Mutating a minibinder against a Pseudoruegeria methyltransferase domain protein

The target is a methyltransferase domain protein from Pseudoruegeria.

Target sequence: MAWWPRLRPDDRNLRPHEAPGQCIAPAASRNAAGILAVLSDHLPESGRALELASGTGQHVTACAAQHPGITWQPSEIDESRLESVRQWVDASEQANLLAPLRLDATRAPYPGAPYDVILLVNLFHLVSEEECWAILTNSAAALADGGLLCFYGPFLRDGRFASAGDRAFHAHLQGIDPGVGYKDVRDLRNWLASRGFTVKECRDMPANNLMWVCRKAG

Starting binder sequence: MVDFGKFSGEEFLELIREFLERNGLDPTSEGIRIDIYSPDNIELWLSPELARLFHALAARKLREMQ

Computed backbone of the complex, before any changes:
């Protein structure tokens, strides 16, 4: 099993604004191609897309390059990540990639709604159950009729972890915040159905992750 | 240039561990931030000096994996 560094910024005001200047993110490179491939099967030719919790900005930048007919709105709550996204946006020189919004995904309404697409990468397992349902509710409200809710990450599969590594990471998250951890596919499917979404695809991805594409009823 | 995408999450964590040990550092050292989102999704933030050293180590490891 992998060594987990004893990271703890028990520092509750972790200072993202002063993050060191270079980010190395191997998973972004590996994940980007797969995520783009699934999205290319479903995204409209034109429209407006919001990415929640854009992280470094790598995914939204790649999406904007591959889907020039869609205007992409990145967002993040964390100031250091917002600065990273700004740098990626500026460097890309893509007219359809907007400057990032500071946005708390748990708070409605989302600026600029409605959107034709909302994308979330690696968010739901890093928030509480209550926050997850709030984000889903806010996203549903921010989507146009017929719009797509797309999300990617690790999940429980009917109460089971897909791997020992996933179980260990979930336990690690709960050690930091007991309210946080993996969400279950069955709970997400039930929520989506109850709100009139159709799960167009839930594709197995590398590292036991899932890519979801869900259509809001029109 | 180093293709960090060739490292699995576990291999990348091991690379970080080795880097820290070789340089007498730990995860809380100045110029370092490690954000872990999943077993395979890790972000390493480094000051420019540390990034150069990390790239050199990564390049050597990729050659050894050949």
């Amino acid at each position: 099993m992998a060594w987990w560094p004893r990271l703890r910024p028990d520092d509750r005001n972790l200072r993202p604004h002063e993050a060191p200047g270079q980010c190395i993110a191997p998973a972004a490179s590996r994940n980007a191609a797969g995520i783009l491939a699934v999205l290319s099967d479903h995204l409209p030719e034109s429209g407006r897309a919001l990415e929640l919790a854009s992280g470094t900005g790598q995914h939204v930048t790649a999406c904007a390059a591959q889907h020039p007919g869609i205007t992409w709105q990145p967002s993040e709550i964390d100031e250091s990540r917002l600065e990273s996204v700004r740098q990626w946006v500026d460097a890309s020189e893509q007219a359809n990639l907007l400057a990032p919004l500071r946005l708390d995904a748990t708070r409605a309404p989302y600026p600029g709604a409605p959107y034709d697409v909302i994308l979330l990468v690696n968010l739901f397992h890093l928030v509480s159950e209550e926050e997850c349902w709030a984000i889903l509710t806010n996203s549903a409200a921010a989507l146009a009729d017929g719009g797509l809710l797309c999300f990617y990450g690790p999940f429980l599969r009917d109460g089971r972890f897909a791997s020992a590594g996933d179980r260990a990471f979930h336990a690690h998250l709960q050690g930091i915040d007991p309210g946080v951890g993996y969400k279950d596919v069955r709970d997400l499917r039930n929520w989506l159905a109850s709100r009139g979404f159709t799960v167009k695809e839930c594709r197995d991805m590398p590292a036991n992750n899932l890519m979801w594409v869900c259509r809001k009823a029109g | 240039m180093v293709d960090f995408g060739k490292f699995s999450g576990e291999e990348f964590l091991e690379l970080i561990r080795e880097f820290l040990e070789r340089n007498g550092l730990d995860p809380t050292s100045e110029g370092i931030r490690i954000d872990i989102y999943s077993p395979d999704n890790i972000e390493l933030w480094l000051s420019p000096e540390l990034a150069r050293l990390f790239h050199a180590l990564a390049a050597r490891k990729l050659r050894e994996m050949q």

All structures and binding effects described here are computed, not measured.

Assume tryptophan is introduced in place of the binder's Phe12. Is binding predicted to drop?

Result: Yes, it is predicted to drop relative to the starting design, the initial reference. Both rings pack from the first helix against the target's Ile24 and Pro26, but the binder's His55 loses target Ile24 and its Pro27 loses target Leu7. The larger ring may disturb nearby packing.

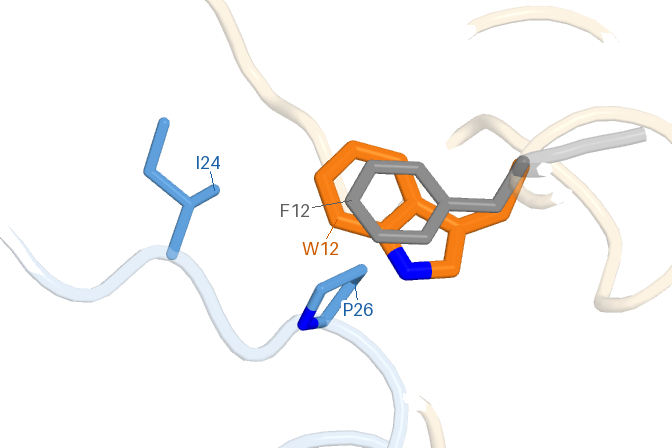
Tryptophan in place of Phe12 beside target Ile24 and Pro26, with the old side chain gray, the new one orange and the target blue. Each close-up shows one of several predicted models, with close polar atoms joined by dashes; some don't hold up in repeat predictions, and the text doesn't count them.

Does predicted binding rise with phenylalanine in place of the binder's Leu20 and glycine in place of Leu44?

Result: No, it falls sharply, and the candidate cannot be placed reliably. In the reference, Leu20 in the first helix grazes target Trp3, while Leu44 in the second strand forms a backbone hydrogen bond with target Ile24. Flexible glycine could loosen that strand, though either mutation may be responsible.

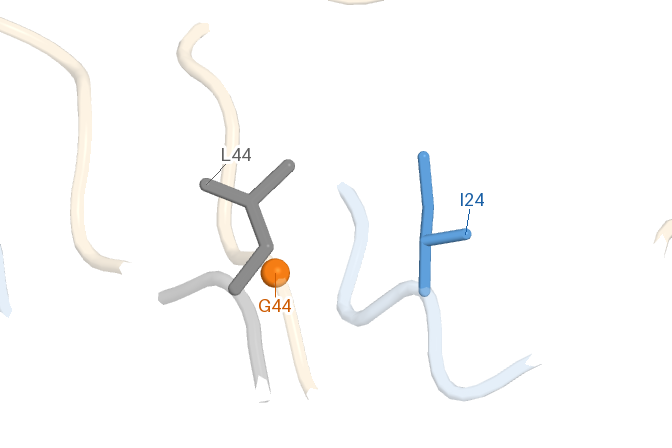
Glycine in place of Leu44, near target Ile24.

Is modelled binding tighter or looser with glutamate in place of the binder's Leu20, aspartate in place of Ile34 and alanine in place of Phe54?

Result: Much looser, with no dependable pose. Ile34 in the first strand normally packs against target Leu7, and Phe54 in the second helix against target Ile24. Adding charges at nonpolar positions while removing a ring plausibly costs hydrophobic packing, but the effects cannot be separated.

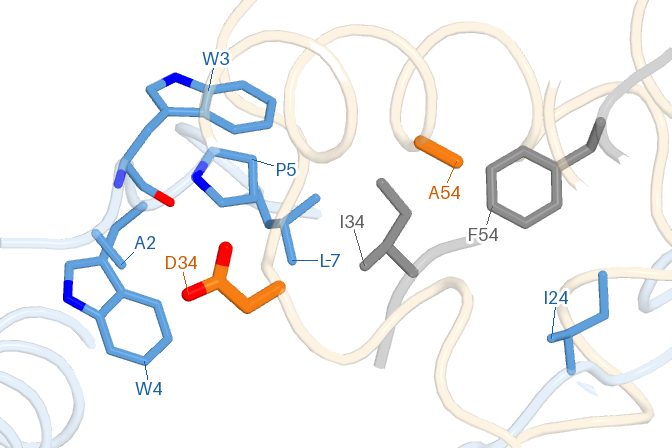
Aspartate in place of Ile34 and alanine in place of Phe54, overlaid on the earlier pose with target Ala2 to Pro5, Leu7 and Ile24.

Does tryptophan in place of both Glu10 and Leu44 give the binder better predicted affinity than the reference?

Result: No, far poorer, and its position on the target is uncertain. In the reference, Glu10 in the first helix touches target Met1. A bulky ring at position 44 might crowd the strand pairing with target Ile24, although neither mutation is tested alone.

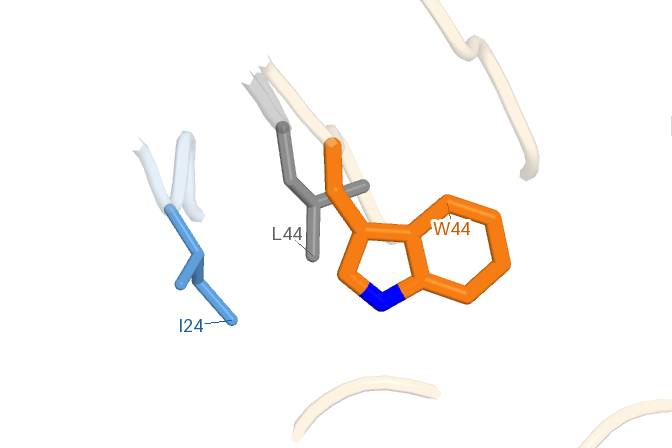
Tryptophan in place of Leu44, near target Ile24.

Assume the binder has tyrosine in place of Phe4, tryptophan in place of Phe12 and glycine in place of Trp45. Is binding predicted to drop?

Result: Yes, a drop is predicted, and no trustworthy pose emerges. The reference's Phe4, in the opening loop, shares target Ile24 and Pro26 with Phe12. Its Trp45, in the second strand, covers target Ala19, Pro20, Cys23 and Ser84, a surface glycine cannot fill. That may matter, but tryptophan at position 12 is already unfavorable alone.

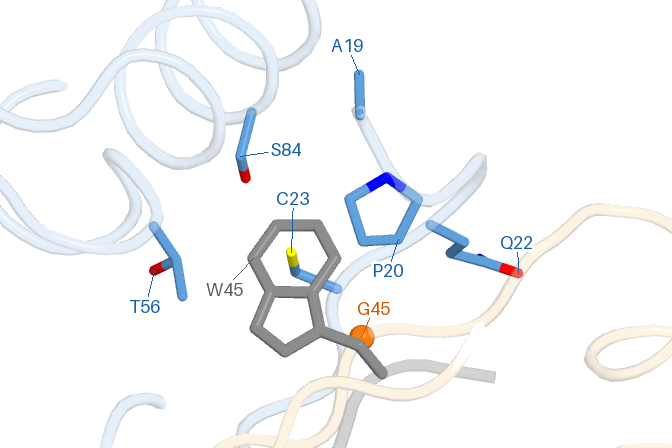
Glycine in place of Trp45, with target Ala19, Pro20, Gln22, Cys23, Thr56 and Ser84.

Does computed binding rise with lysine in place of the binder's Leu53?

Result: No, it stays about flat, and the reference stands. Neither side chain at this second-helix position keeps a steady hold on the target, which probably explains why a charge is tolerated. The binder's Pro27 loses target Leu7 with little apparent cost.

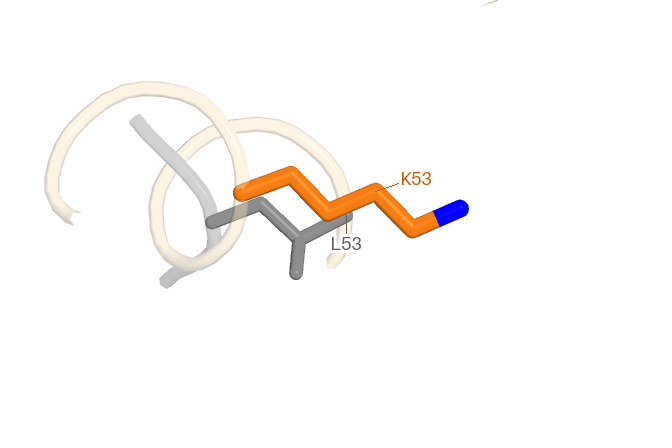
Lysine in place of Leu53, with no target residue close enough to draw.

Is predicted binding tighter or looser with alanine in place of the binder's Gly5, asparagine in place of Asp35 and aspartate in place of Ser38?

Result: Tighter, and this candidate becomes the reference. In the opening loop, Gly5 only brushes target Pro26 and Arg30, whereas Ala5 makes a backbone hydrogen bond to Arg30. In the first strand, Asp38 turns a marginal contact into packing on target Pro154 and a hydrogen bond to Asn209. Asn35 gives up a salt bridge with target Arg81 and rests against Asn13. The new hydrogen bonds may outweigh that loss, but the credit belongs to the set.

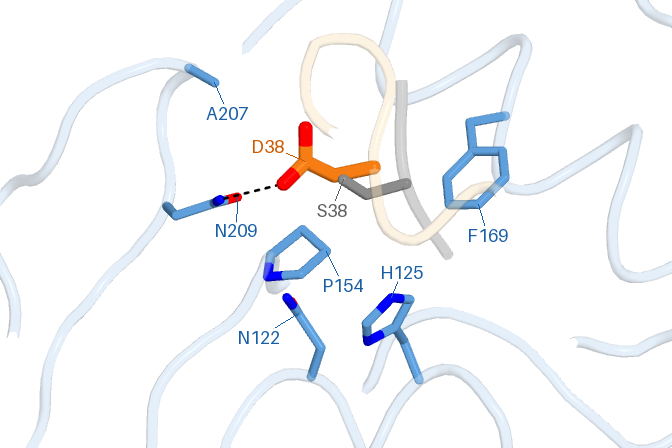
Aspartate in place of Ser38, with target Asn122, His125, Pro154, Phe169, Ala207 and Asn209.

Does asparagine in place of Arg17, together with lysine in place of Arg33, give the binder better predicted affinity than the reference?

Result: No, poorer. Position 17 in the first helix still touches target Trp3, while position 33 in the first strand moves from target Leu14 to Asn13. The binder's Pro27 and Ile34 gain target Trp3, but Pro27 loses target Pro5 and Thr28 loses target Arg8. These exchanges do not clearly explain the decline.

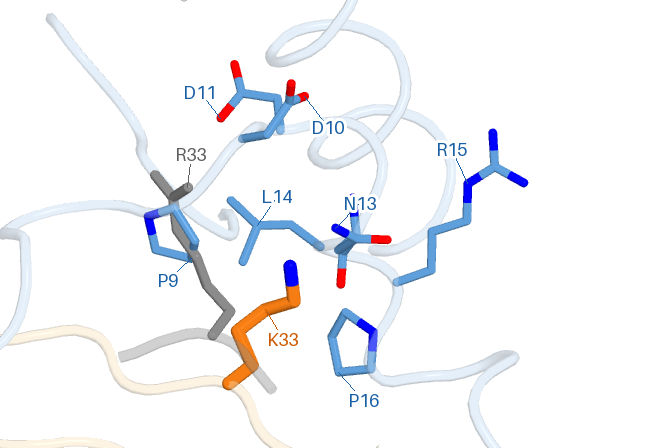
Lysine in place of Arg33, with target Pro9 to Asp11 and Asn13 to Pro16.

Assume aspartate is introduced in place of the binder's Pro39 and valine in place of Ile42. Is binding predicted to drop?

Result: No, it is predicted to rise, and both mutations join the reference. Pro39, in the loop between the strands, packs on target Gly165, Asp166 and Phe169, whereas Asp39 has no lasting contact. Val42 in the second strand skims target Ile24 to Pro26, as isoleucine does. The pose shifts, however, bringing the binder's Phe4 onto target Trp88 and Ala5 against target Ser29 and Arg30, while some contacts with target Trp3, Pro5 and Arg8 disappear. The gain may come from this repositioning.

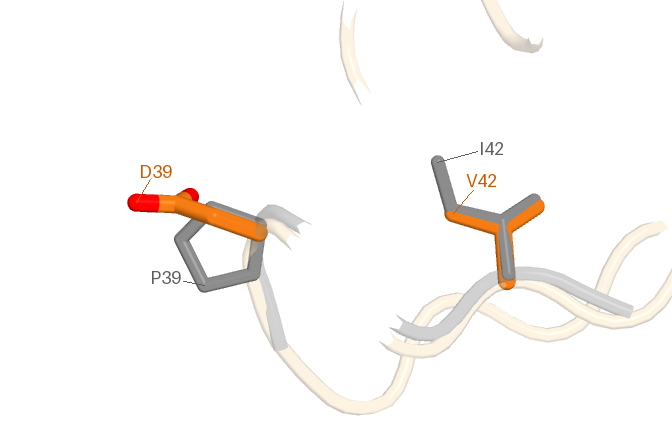
Aspartate in place of Pro39 and valine in place of Ile42, with the old binder overlaid on the new pose and no target residue near enough to draw.

Does modelled binding rise with methionine in place of the binder's Leu44?

Result: No, it falls. The backbone hydrogen bond to target Ile24 survives, so the contacts offer no explanation. Branched leucine may support the strand better than flexible methionine.

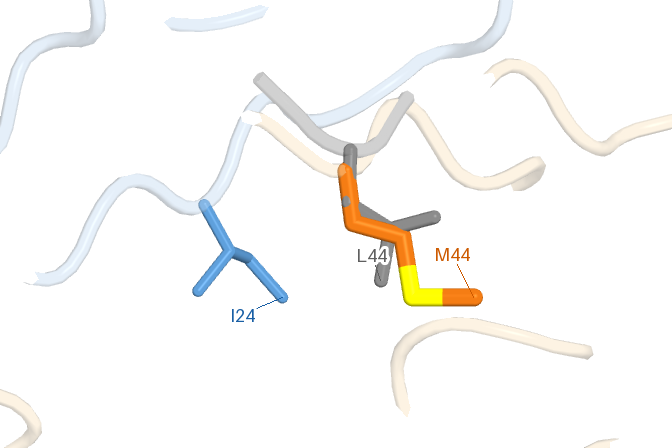
Methionine in place of Leu44, beside target Ile24.

Is computed binding tighter or looser with valine in place of the binder's Ile16?

Result: Neither, really, so isoleucine stays. Both side chains pack from the first helix against target Trp4, suggesting the smaller one suffices. The binder's Pro48 picks up target Gln87 without evident benefit.

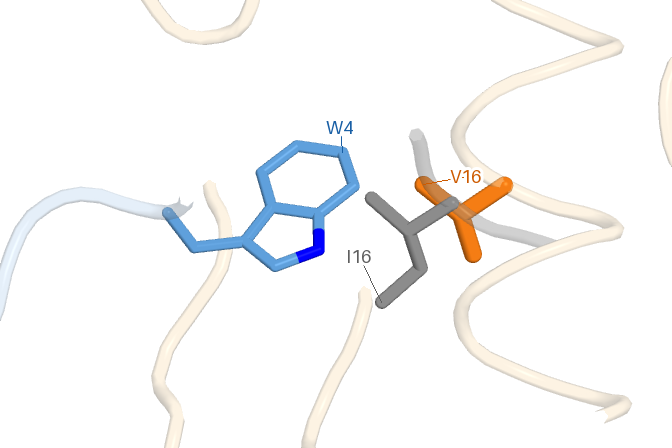
Valine in place of Ile16, beside target Trp4.

Does tyrosine in place of Leu46 give the binder better predicted affinity than the reference?

Result: No, far poorer, with no reliable placement. Leu46 in the second strand pairs its backbone with target Gln22. Tyrosine has the same backbone groups, so its larger, more polar side chain presumably disrupts the packing that holds them in position.

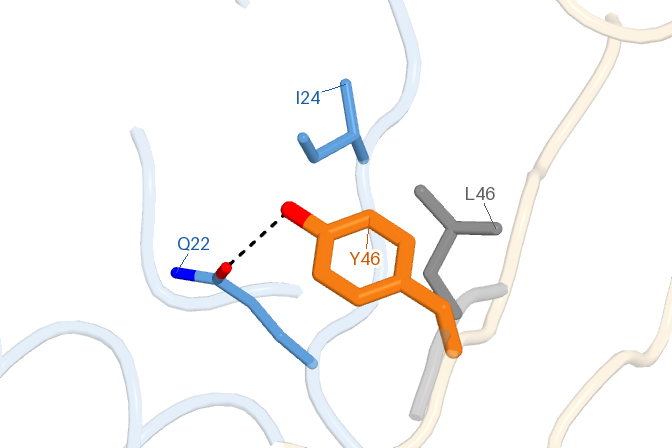
Tyrosine in place of Leu46, with target Gln22 and Ile24.

Assume glutamate is introduced in place of the binder's Asp3 and methionine in place of Ile34. Is binding predicted to drop?

Result: Yes, a steep drop is predicted, leaving the pose unresolved. In the reference, Asp3 in the opening loop hardly reaches target Ser29, while Ile34 packs on target Trp4. Losing a branched, strand-favoring residue may hurt, as with aspartate at position 34, but both candidates carry other mutations.

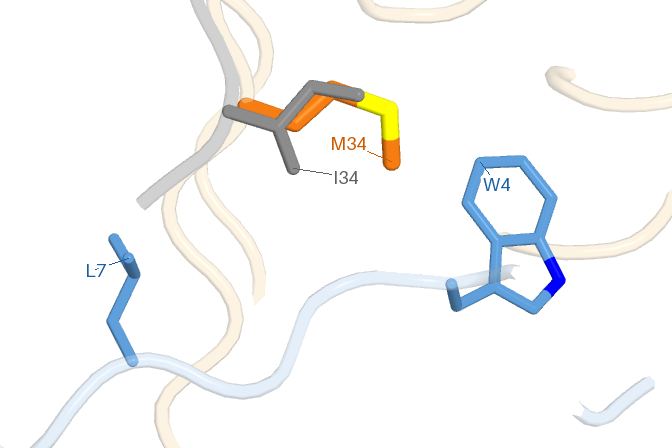
Methionine in place of Ile34, with target Trp4 and Leu7.

Does predicted binding rise with leucine in place of both Ile16 and Asn35 of the binder, plus valine in place of Glu43?

Result: No, it falls a long way, and no pose is convincing. The reference's Ile16 touches target Trp4, its Asn35 has no stable target partner, and its Glu43, in the second strand, lies against target Cys23. Two polar strand positions turn nonpolar, but the cause remains unclear.

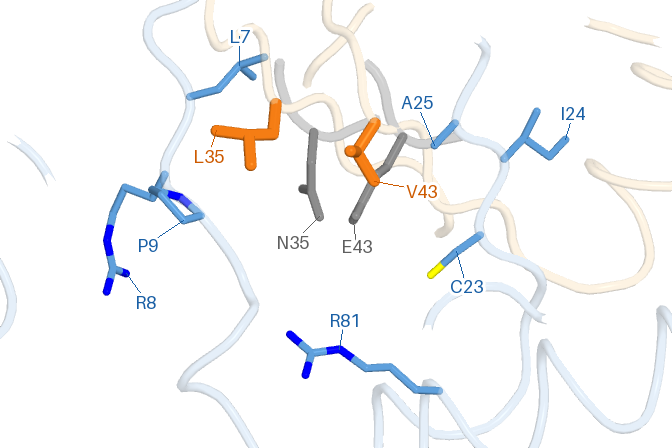
Valine in place of Glu43 and leucine in place of Asn35, with target Leu7 to Pro9, Cys23 to Ala25 and Arg81.

Is modelled binding tighter or looser with alanine in place of the binder's Ser47?

Result: About the same, and serine is kept. This loop residue trades a glancing contact with target Pro20 for one with Gly21, so its hydroxyl seems to contribute little.

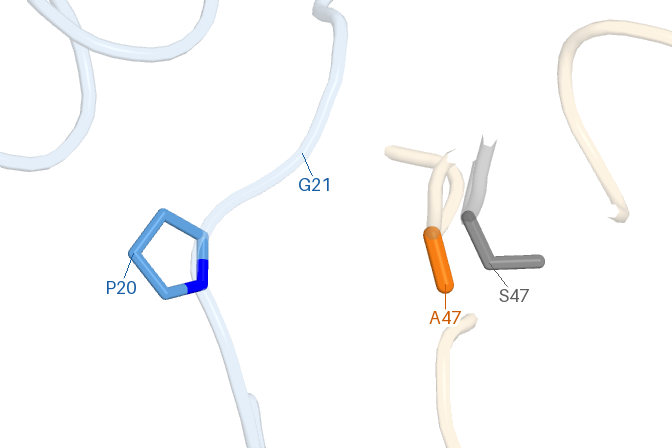
Alanine in place of Ser47, near target Pro20 and Gly21.

Does tryptophan in place of Phe4 give the binder better predicted affinity than the reference?

Result: Yes, better, making this candidate the reference. The new ring keeps the packing on target Ile24 and Trp88, while the binder's Phe7 gains target Pro26 and its Pro48 gains target Gln87. A broader aromatic face probably covers this nonpolar patch more fully.

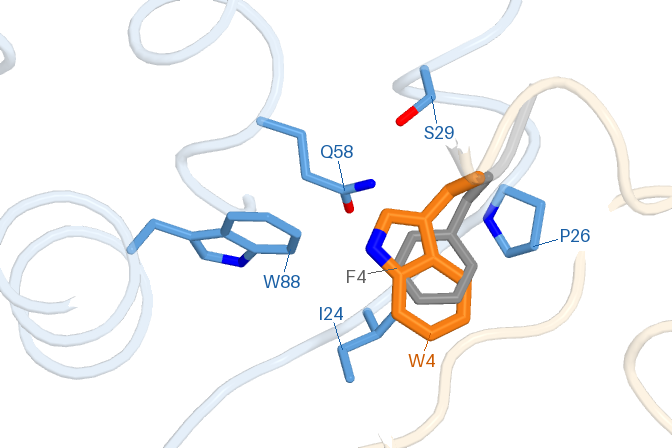
Tryptophan in place of Phe4, with target Ile24, Pro26, Ser29, Gln58 and Trp88.

Assume leucine is introduced in place of the binder's Phe12. Is binding predicted to drop?

Result: Yes, it is predicted to drop greatly. Leucine still reaches target Pro26 but loses Ile24, and the binder's Trp45 comes off target Pro20. Since tryptophan also fares worse here, phenylalanine appears to have the size and shape this site needs.

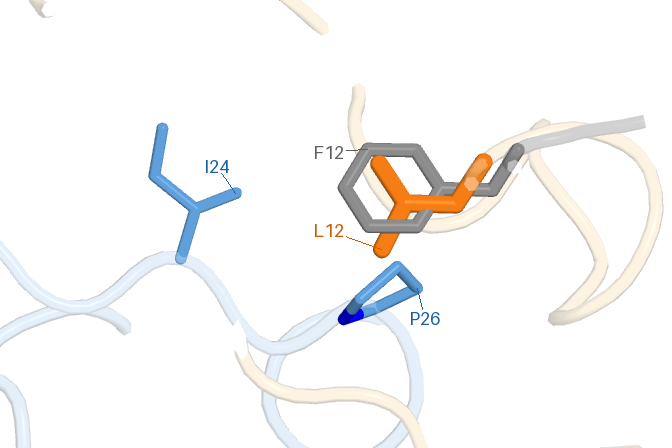
Leucine in place of Phe12, with target Ile24 and Pro26.

The best design overall carries Trp4, Ala5, Asn35, Asp38, Asp39 and Val42. It is predicted to bind far better than the starting design, with a confidently modelled interface.

Final binder sequence: MVDWAKFSGEEFLELIREFLERNGLDPTSEGIRINIYDDDNVELWLSPELARLFHALAARKLREMQ

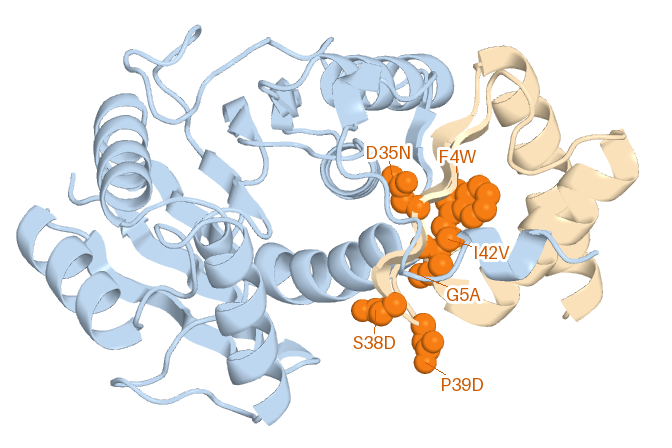
The final complex, with the target pale blue, the binder pale orange and side chains that differ from the start as orange spheres.

The predictions favor a binder that pairs a strand with target Gln22 and Ile24 and surrounds Ile24 with aromatic rings. On the binder, that means leucine at positions 44 and 46, phenylalanine at 12 and 54, and tryptophan at 4, which also reaches target Trp88. The binder's Trp45 covers the patch around target Pro20 and Cys23, and its nonpolar Leu13, Leu20, Pro27, Ile34 and Ile36 meet target Trp3, Trp4 and Leu7. Support for binder positions 34, 45 and 54 rests on contacts and combined mutations only.

The models also favor alanine at binder position 5, against target Ser29 and Arg30, along with Asn35, Asp38, Asp39 and Val42, though only as the groups tested. Lysine at 53, valine at 16 and alanine at 47 make little predicted difference. The clearest things to avoid are a larger or smaller side chain at 12, methionine at 44 and tyrosine at 46.